# Tuning an antibody against an Mrr-like domain

The target is a bacterial protein containing a restriction system Mrr-like N-terminal domain, and the sequence shown may be just one domain of it.

Target sequence: MNRNDLPNILYDTLDQLGGKADIVSVCKYIWEHYQTQLEHSENLFYTWQYDIRWAATELRKLGKMESAKVSSRGIWKINNRS

Starting antibody Fv: VH: QVQLQESGPGLVKPSETLSLTCTVSGFSVSSYNLHWVRQAPGKGLEWLGVISFTGAAYYNTPFTSRLTISVDTSKNQFSLKLSSVTAADTAVYYCARSEAFSGFHWGQGTLVTVSS VL: EIVLTQSPDFQSVTPKEKVTITCRASQSFDEALHWYQQKPDQSPKLLIKHDTILESGIPSRFSGSGSGTDFTLTINSLEAEDAATYYCQQYFSLPLTFGQGTKLEIK

A model of the two together, with the target as the first chain:
């Protein structure tokens, strides 16, 4: 697993959590379901909690995730699946 | 109630190791990200590093060779060791906790003076 | 490393006035900025999380706004107990960083 895997993982996580979730719930889900992959990653093991915010920014640039200006603060929401 | 309290020597000699402990109550050290921050007299806040609930530690660039943050789950404590101190390390040291992406809950702070 | 630059460094203000403090980031981000209040000889206290969310127990006269590179803390009707130093803090990327601080004094 590397940093560039995180946007897809984040999208899938939000989808599994019902299309929207608070940021803490997203991180807990990712640790629970990707722990082994994160533990065997290089730098990402130390930085993933912060890199997931970068991943959210990437999804917003792609139109896959709702803008921070539209969503409730602290809640991440995917746009309709494409 | 969530509480964090720093403890350790208030005076440390140059070249020695500064050692502080944060004792917490109202939460488990194994469930949160745990930080150290310092503030030199009359200066701003300087983030030193974090130990994640996963066990991963990350140190701010100036401190990577001198700083260790560790957790003692059995005592519900976490600690800071800063080696080879100089007068520039004189500061109030704060421990803090965060959830992922939350703001800090701060300890009370403890002044450490580095002096001969 | 993301550098946060606050403005102004210092402001002397009259009670009941509106006060605006700005924080400019060297890189763009959203939902990753906190505001803290620090009174003399006290630890910092969280005021605003995630750019705009008021922390529980904080008076409604405090508000946060902004996004991207420009963030603002506003005190709508300043009270005497608001004399303090205010810090912005980013948690978008490691290392975590603070602004240099803005000191408010009551005139």
């Amino acid at each position: 697993m590397n940093r560039n895997d995180l946007p897809n993982i984040l999208y899938d996580t939000l989808d599994q959590l019902g299309g929207k979730a608070d940021i803490v719930s997203v991180c807990k889900y990712i640790w629970e379901h990707y722990q082994t992959q994160l533990e065997h990653s290089e730098n990402l093991f130390y930085t993933w909690q912060y890199d997931i915010r970068w991943a959210a920014t990437e999804l917003r640039k792609l139109g896959k995730m709702e803008s921070a200006k539209v969503s409730s603060r602290g809640i991440w929401k995917i746009n309709n699946r494409s | 109630q969530v509480q964090l309290q720093e403890s350790g020597p208030g005076l440390v000699k140059p070249s020695e190791t500064l050692s502080l402990t944060c004792t917490v109550s109202g939460f488990s050290v194994s469930s949160y990200n745990l930080h150290w921050v310092r503030q030199a007299p009359g200066k701003g806040l300087e983030w030193l590093g974090v130990i994640s609930f996963t066990g991963a530690a990350y140190y701010n660039t100036p401190f990577t060779s001198r700083l260790t943050i560790s957790v003692d789950t059995s005592k519900n404590q976490f600690s800071l060791k800063l080696s080879s101190v100089t007068a520039a390390d004189t500061a109030v040291y704060y421990c803090a906790r965060s959830e992922a992406f939350s703001g800090f809950h701060w300890g009370q702070g403890t002044l450490v003076t580095v002096s001969s | 490393e993301i550098v946060l630059t606050q403005s102004p460094d210092f402001q002397s203000v009259t009670p009941k006035e509106k006060v605006t403090i700005t924080c400019r980031a060297s890189q763009s981000f959203d939902e990753a900025l906190h505001w803290y209040q620090q009174k003399p000889d006290q630890s910092p206290k969280l005021l605003i999380k995630h750019d705009t969310i008021l922390e529980s127990g904080i008076p409604s006269r405090f508000s946060g706004s902004g996004s991207g590179t420009d963030f603002t803390l506003t005190i709508n009707s300043l009270e005497a107990e608001d004399a303090a130093t205010y810090y912005c803090q980013q948690y978008f990327s490691l290392p975590l960083t603070f602004g240099q601080g803005t000191k408010l004094e009551i005139k």

The site is mostly helical. It offers aromatic residues (Trp31, Phe45, Tyr46, Trp48, Tyr50, Trp54), a small nonpolar patch (Ile23, Val24, Cys27), polar Gln49, and positive Arg53 and Arg60. Loops add Arg73 and Trp76, among others.

All structures and outcomes here come from computation rather than measurement. Antibody residues are marked heavy or light and numbered sequentially along each chain; unmarked residues are the target's. Each design is made from, and compared with, the best so far, called the template.

## Glutamine in place of heavy Asn33

Heavy Asn33, in CDR-H1, hydrogen-bonds to Gln49. What happens when glutamine lengthens it by one carbon?

Predicted binding is reduced, and the template stays. The design has no reliable pose, but the hydrogen bond may depend on the shorter reach.

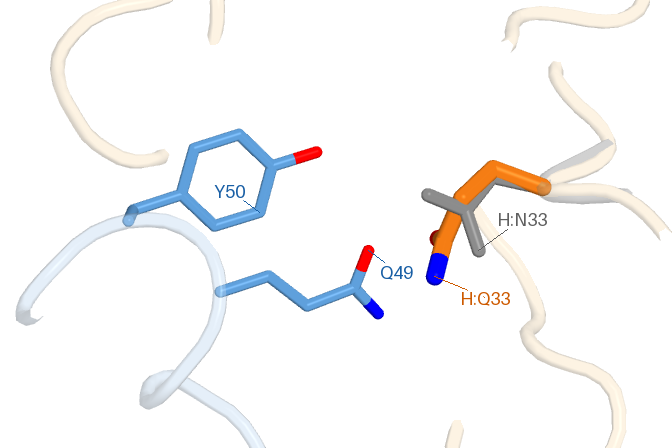
Glutamine (orange) in place of heavy Asn33 (gray), laid onto the template's pose, with target Gln49 and Tyr50 (blue). These views use one predicted model apiece and draw its polar contacts as dashes; the description keeps to bonds found in a majority of the models.

## Arginine in place of heavy Glu99, glycine in place of light Ser93

Heavy Glu99 in CDR-H3 rests against Val24, while light Ser93 in CDR-L3 grazes Tyr50. How do arginine and glycine, respectively, fare?

The pair is computed to be very unfavorable and is dropped. No dependable pose emerges. Arginine could be repelled by nearby Lys28, or glycine could loosen its loop; their effects cannot be separated.

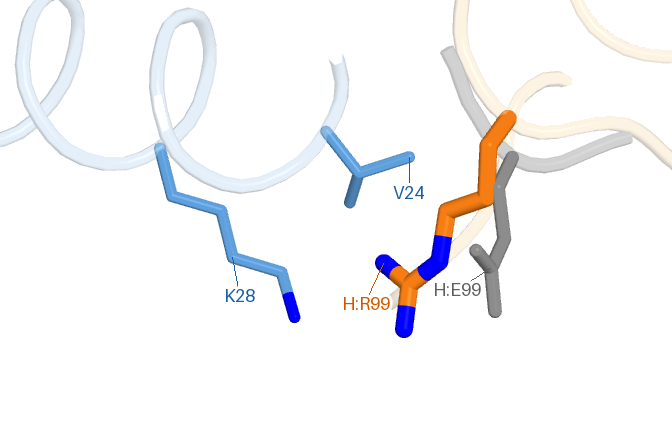
Arginine in place of heavy Glu99, overlaid on the template's pose beside Val24 and Lys28.

## Asparagine in place of light Phe92

Light Phe92 in CDR-L3 lies against Arg53 and Trp54. What does trading its ring for asparagine do?

Predicted binding is essentially unchanged, so the template stands. Asparagine only brushes Tyr50 and Arg53, but light Asp30 gains a backbone hydrogen bond with Arg53, perhaps offsetting the lost packing.

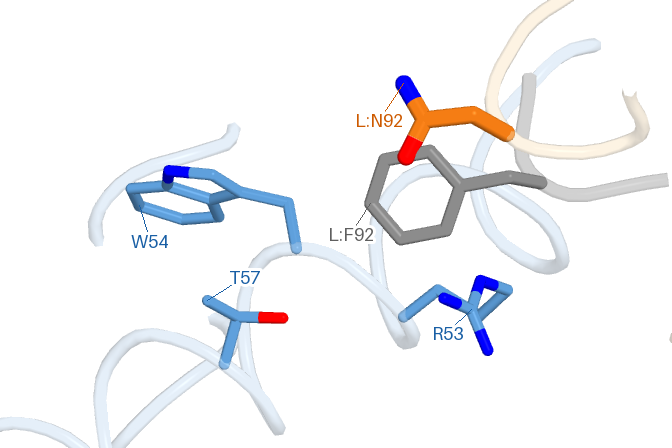
Asparagine in place of light Phe92, with Arg53, Trp54 and Thr57.

## Valine in place of heavy Phe53

In CDR-H2, heavy Phe53 nestles against Trp31, Trp48 and Gln49. How does the smaller, still nonpolar valine compare?

This design is expected to be a much weaker binder and is set aside. Its placement is uncertain, but valine probably cannot cover the tryptophans as a broad ring does.

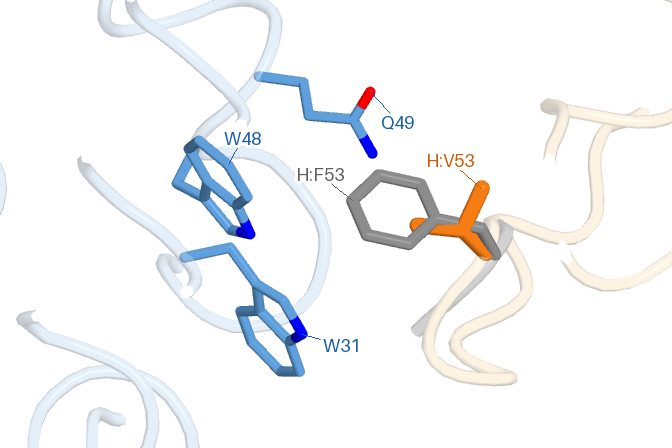
Valine in place of heavy Phe53, overlaid on the template's pose with Trp31, Trp48 and Gln49.

## Leucine in place of light Glu31

Light Glu31 in CDR-L1 forms a salt bridge with Arg60, hydrogen-bonds to Trp76 and touches Ala68. What follows from leucine, similar in size but nonpolar?

Predicted binding falls sharply, and glutamate stays. There is no trustworthy pose, though leucine's inability to make either polar interaction is the likely cause.

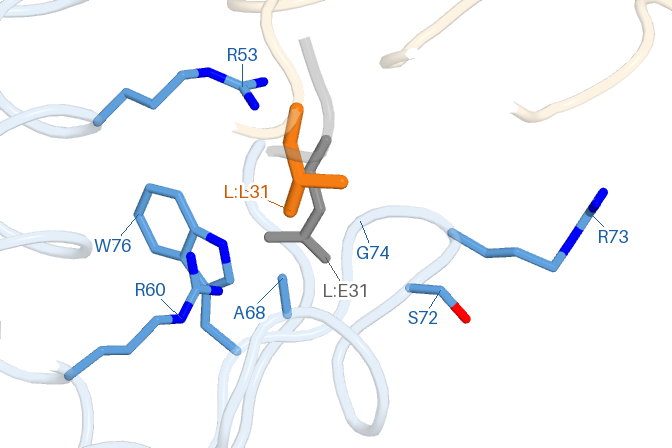
Leucine in place of light Glu31, with target residues including Arg60, Ala68 and Trp76.

## Glutamate in place of light Phe92

The ring of light Phe92 meets Trp54 and the positive Arg53. What does a negative glutamate do here?

The swap is computed to be about neutral and is not kept. Glutamate forms a salt bridge with Arg53, apparently a fair exchange for the ring's packing.

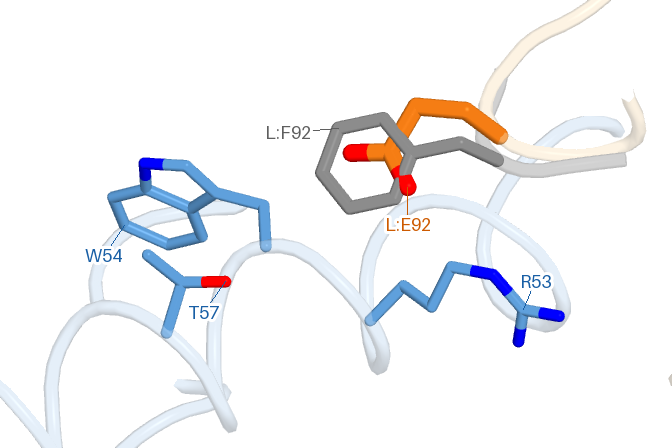
Glutamate in place of light Phe92, with Arg53, Trp54 and Thr57.

## Arginine in place of heavy Phe101

Heavy Phe101 in CDR-H3 contacts Ile23, Cys27, Gln49, Ile52 and Arg53. How does a long, charged arginine fare among them?

The design is expected to be a weaker binder, leaving the template as it is. Its pose is unresolved; plausibly, a bulky cation sits poorly between nonpolar residues and Arg53.

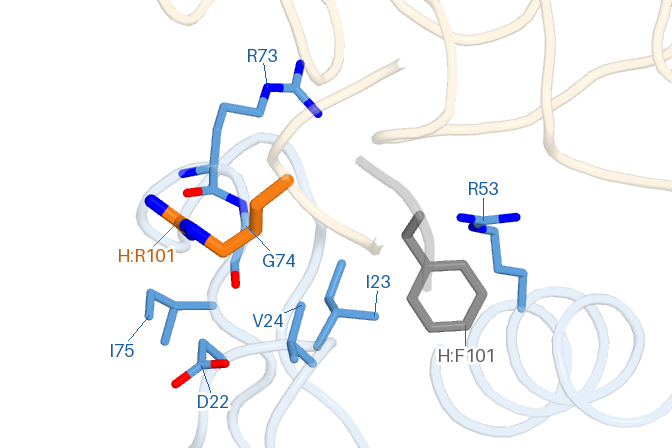
Arginine in place of heavy Phe101, overlaid on the template's pose near Ile23, Val24, Arg53 and Arg73.

## Glycine in place of heavy Phe101

Glycine removes the same side chain altogether, with its contacts from Ile23 to Arg53. Which way does the prediction move?

Predicted binding is greatly improved, and this design becomes the template. Glycine only skims Arg53, while heavy Thr54 gains contact with Phe45. The ring may have crowded the interface, or glycine may let the loop settle differently. A residue with many contacts is not necessarily helping.

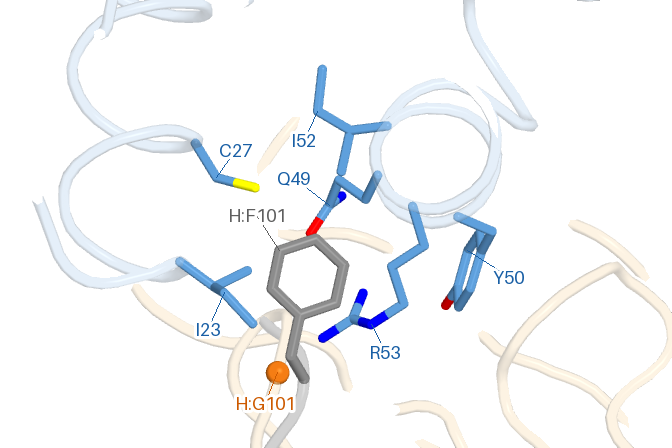
Glycine in place of heavy Phe101, with Ile23, Cys27, Gln49, Tyr50, Ile52 and Arg53.

## Proline in place of heavy Ala100

Next door, heavy Ala100 now touches Cys27 and Gln49. What happens when proline stiffens the backbone?

Predicted binding stays about level, and alanine is retained. Proline touches the same residues, suggesting that the loop's shape already accommodates it.

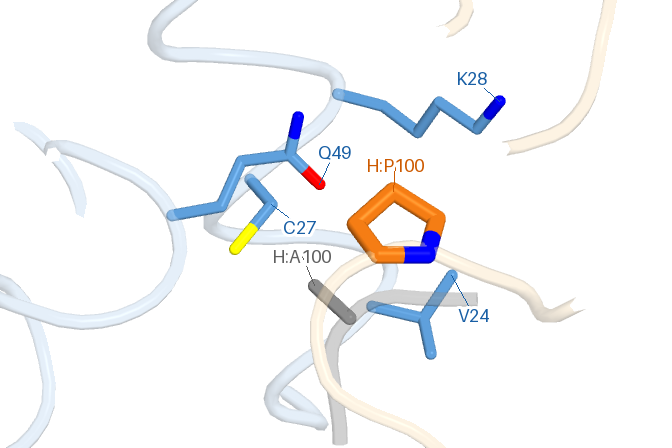
Proline in place of heavy Ala100, with Val24, Cys27, Lys28 and Gln49.

## Aspartate in place of light Glu31

Light Glu31 engages Arg60, Trp76 and Ala68, and now shares a backbone hydrogen bond with Arg53. Does shortening it to aspartate matter?

Little changes in predicted binding, and the template stands. Aspartate keeps the polar interactions, and light Asp30 takes over the Ala68 contact. Set beside leucine, this suggests the carboxylate matters more than its reach.

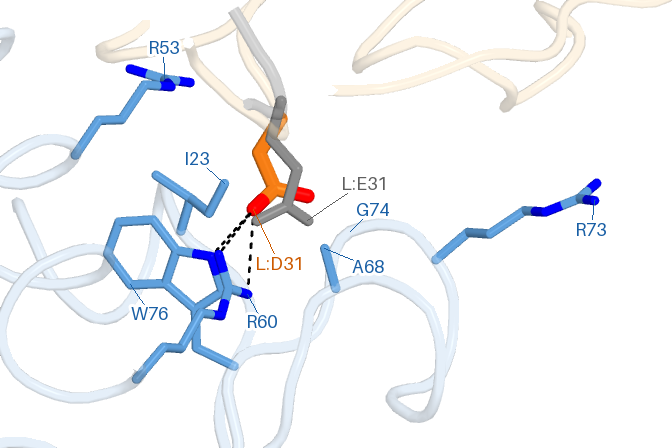
Aspartate in place of light Glu31, near Arg53, Arg60, Ala68 and Trp76.

## Leucine in place of heavy Val50, asparagine in place of light Leu96

The target's Tyr50 is lightly touched by heavy Val50 in CDR-H2 and more firmly by light Leu96 in CDR-L3. What comes of leucine at the first and asparagine at the second?

Together they are computed to be strongly unfavorable, and neither is kept. The pose is uncertain. Added bulk, lost nonpolar packing or both could disturb the fit around Tyr50.

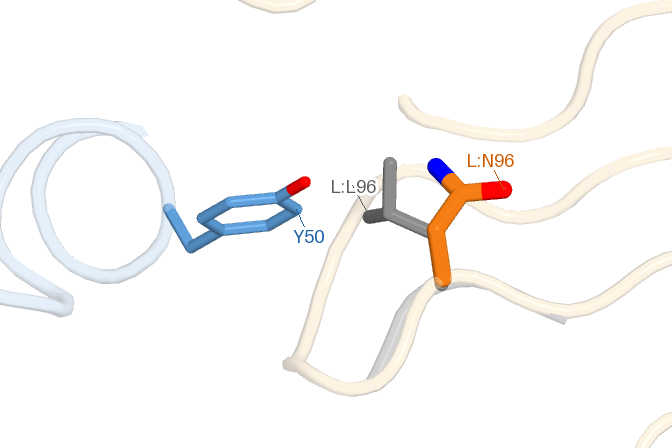
Asparagine in place of light Leu96, with Tyr50.

## Isoleucine in place of heavy Ala56

Heavy Ala56 in CDR-H2 sits against Phe45 and Tyr46. How do those rings receive a larger nonpolar group, isoleucine?

A much weaker binder is expected, so alanine stays. Isoleucine touches both rings, but hydrogen bonds from heavy Ser52 to Gln49 and light Glu31 to Arg53 disappear, as does heavy Thr54's contact with Phe45. The extra bulk probably shifts the antibody.

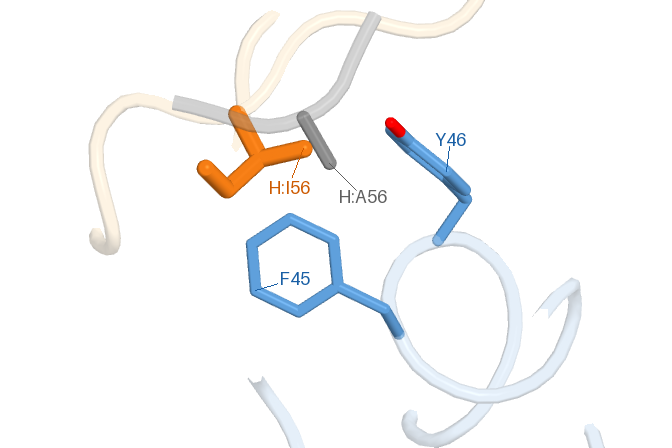
Isoleucine in place of heavy Ala56, with Phe45 and Tyr46.

## Glycine in place of heavy His35, methionine in place of heavy Thr54

Heavy His35 in CDR-H1 just reaches Tyr50, and heavy Thr54 in CDR-H2 leans on Trp31 and Phe45. What if they become glycine and methionine, respectively?

Predicted binding is greatly reduced, and both swaps are discarded. No clear pose is available. Glycine might leave a cavity and methionine might crowd the rings, but neither is tested alone.

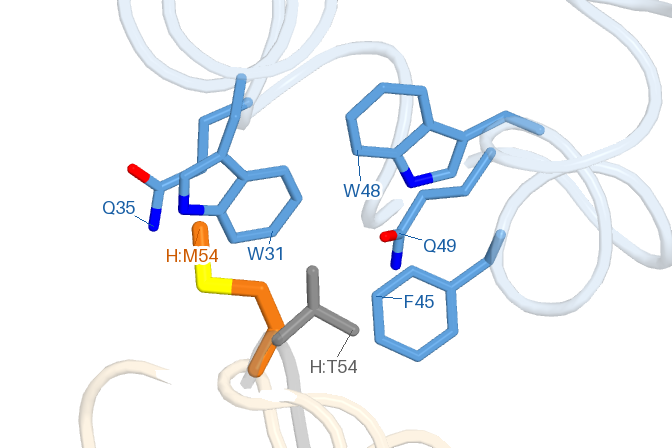
Methionine in place of heavy Thr54, overlaid on the template's pose near Trp31, Phe45 and Trp48.

## Tryptophan in place of heavy Glu99, glutamate in place of light His50

Heavy Glu99 contacts Val24, while light His50 in CDR-L2 grazes Arg53. How does tryptophan at the first combine with glutamate at the second?

The combination is computed to be unfavorable and is not adopted. Tryptophan covers Val24, Cys27 and Gln49, glutamate forms a salt bridge with Arg53, and heavy Ala100 gains contacts with Ile23 and Arg53. However, heavy Ser52 loses its hydrogen bond to Gln49 and light Leu94 leaves Thr47, losses that may outweigh the gains.

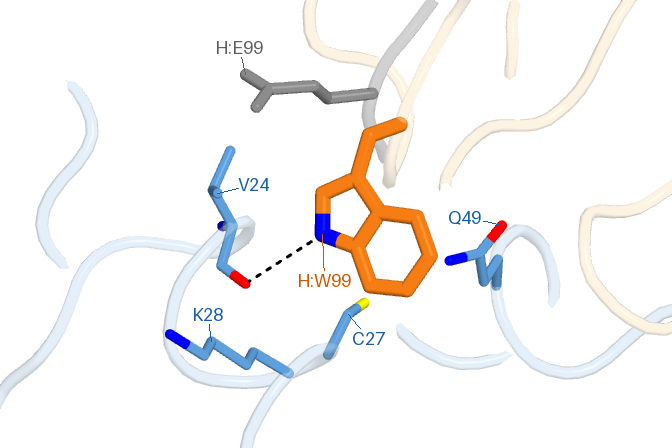
Tryptophan in place of heavy Glu99, with Val24, Cys27, Lys28 and Gln49.

## Methionine in place of light Tyr91

In this template, light Tyr91 in CDR-L3 makes only glancing contact with Tyr50 and Arg53. What does flexible methionine change?

The design is expected to be a stronger binder and becomes the template. Methionine's own contacts are equally faint. Heavy Ala100, though, gains Val24 and a backbone hydrogen bond with Arg53, while light Glu31 trades its Ala68 contact for a hydrogen bond to Gly74's backbone. A slimmer side chain may let its neighbors settle closer.

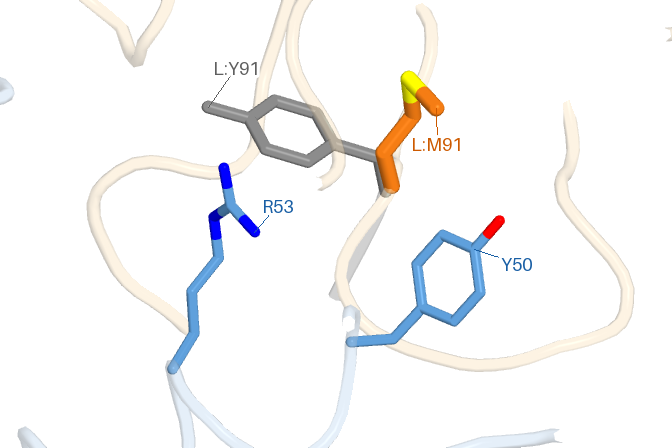
Methionine in place of light Tyr91, with Tyr50 and Arg53.

## Glutamine in place of heavy Glu99, valine in place of light Met91

Heavy Glu99 now forms a salt bridge with Lys28 besides touching Val24, and light Met91 skims Tyr50 and Arg53. Where do glutamine and valine, respectively, lead?

Predicted binding is improved, and both swaps enter the template. Glutamine keeps Val24 without the salt bridge, and valine's contacts remain faint. Light Glu31 loses its bond to Gly74, and light Asp51 loses packing and a salt bridge with Arg73. These contacts do not explain the gain, and neither swap can claim it alone.

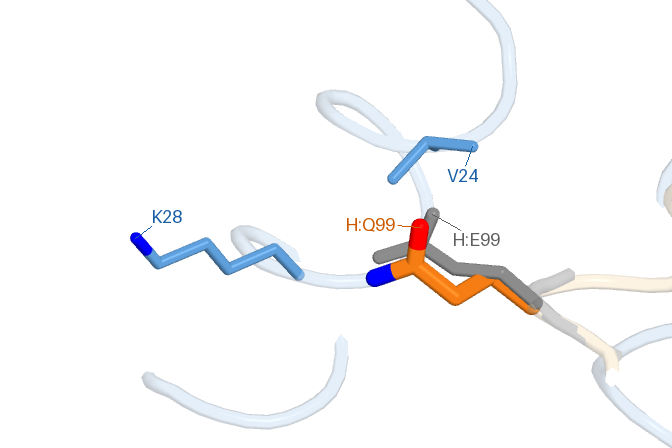
Glutamine in place of heavy Glu99, with Val24 and Lys28.

## Asparagine in place of light Phe92, on the current template

Light Phe92 still lies against Arg53 and Trp54. How does asparagine fare in these changed surroundings?

This time the swap is computed to be unfavorable, and phenylalanine stays. Asparagine again only brushes Tyr50 and Arg53, but no compensating hydrogen bond appears, and heavy Ala100 loses Val24. The ring's value seems to depend on the rest of the interface.

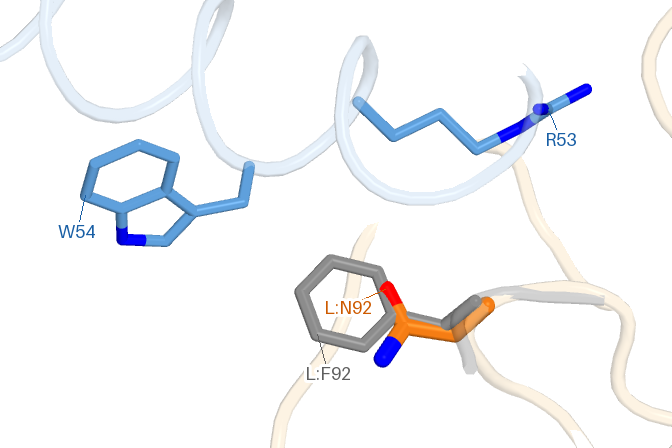
Asparagine in place of light Phe92, with Arg53 and Trp54.

## Tyrosine in place of light Phe92

Tyrosine adds a hydroxyl to the ring that meets Arg53 and Trp54. Does that make a difference?

Predicted binding is practically unchanged, and the template is retained. Tyrosine contacts the same residues, so the hydroxyl appears to contribute little.

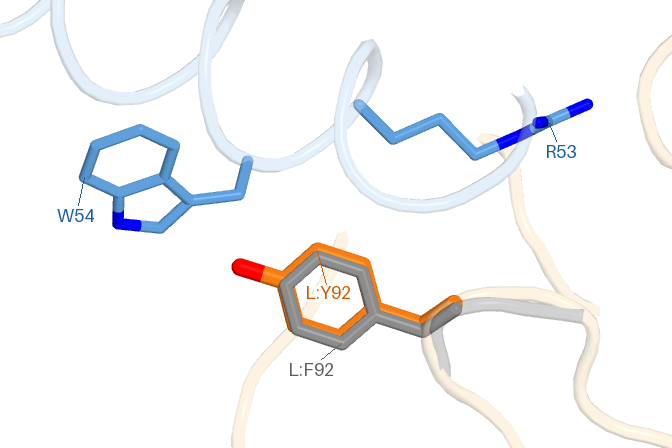
Tyrosine in place of light Phe92, with Arg53 and Trp54.

## What this target wants

The best design overall carries glutamine in place of heavy Glu99, glycine in place of heavy Phe101 and valine in place of light Tyr91. Its interface is modelled with confidence, and it is expected to be a much stronger binder than the start.

Final sequence: VH: QVQLQESGPGLVKPSETLSLTCTVSGFSVSSYNLHWVRQAPGKGLEWLGVISFTGAAYYNTPFTSRLTISVDTSKNQFSLKLSSVTAADTAVYYCARSQAGSGFHWGQGTLVTVSS VL: EIVLTQSPDFQSVTPKEKVTITCRASQSFDEALHWYQQKPDQSPKLLIKHDTILESGIPSRFSGSGSGTDFTLTINSLEAEDAATYYCQQVFSLPLTFGQGTKLEIK

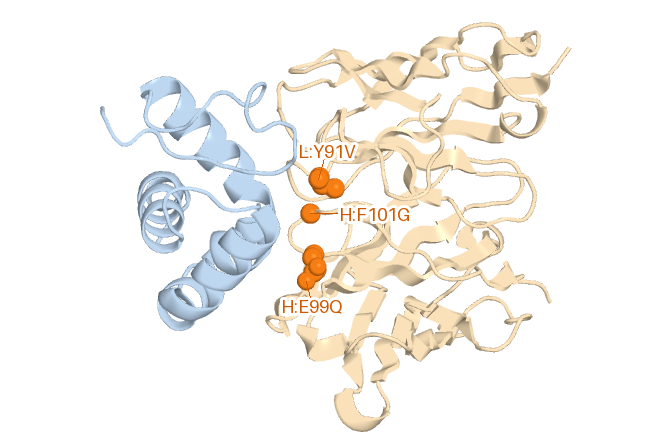
The whole final complex, target pale blue and antibody pale orange, with side chains that differ from the start as orange spheres.

On the heavy chain, the predictions favor an aromatic ring at position 53 against Trp31 and Trp48, short polar residues at 33 and 52 for hydrogen bonds to Gln49, and a small residue at 56 beside Phe45 and Tyr46. In CDR-H3 they favor glycine at heavy 101, the largest single gain, and accept alanine or proline at heavy 100. Glutamine at heavy 99 is supported only together with valine at light 91.

On the light chain, they favor a carboxylate at position 31 facing Arg60 and Trp76, a nonpolar side chain smaller than tyrosine at 91 and, in the final setting, an aromatic ring at 92 against Arg53 and Trp54. Light Leu94 and light Leu96 cover Tyr50, though neither is varied alone.

The predictions argue against bulk at heavy 56 or 101, lengthening heavy Asn33, shrinking heavy Phe53 and making light Glu31 nonpolar. Extra contacts or salt bridges do not guarantee a gain: this site appears to favor side chains sized to let both chains settle against it together.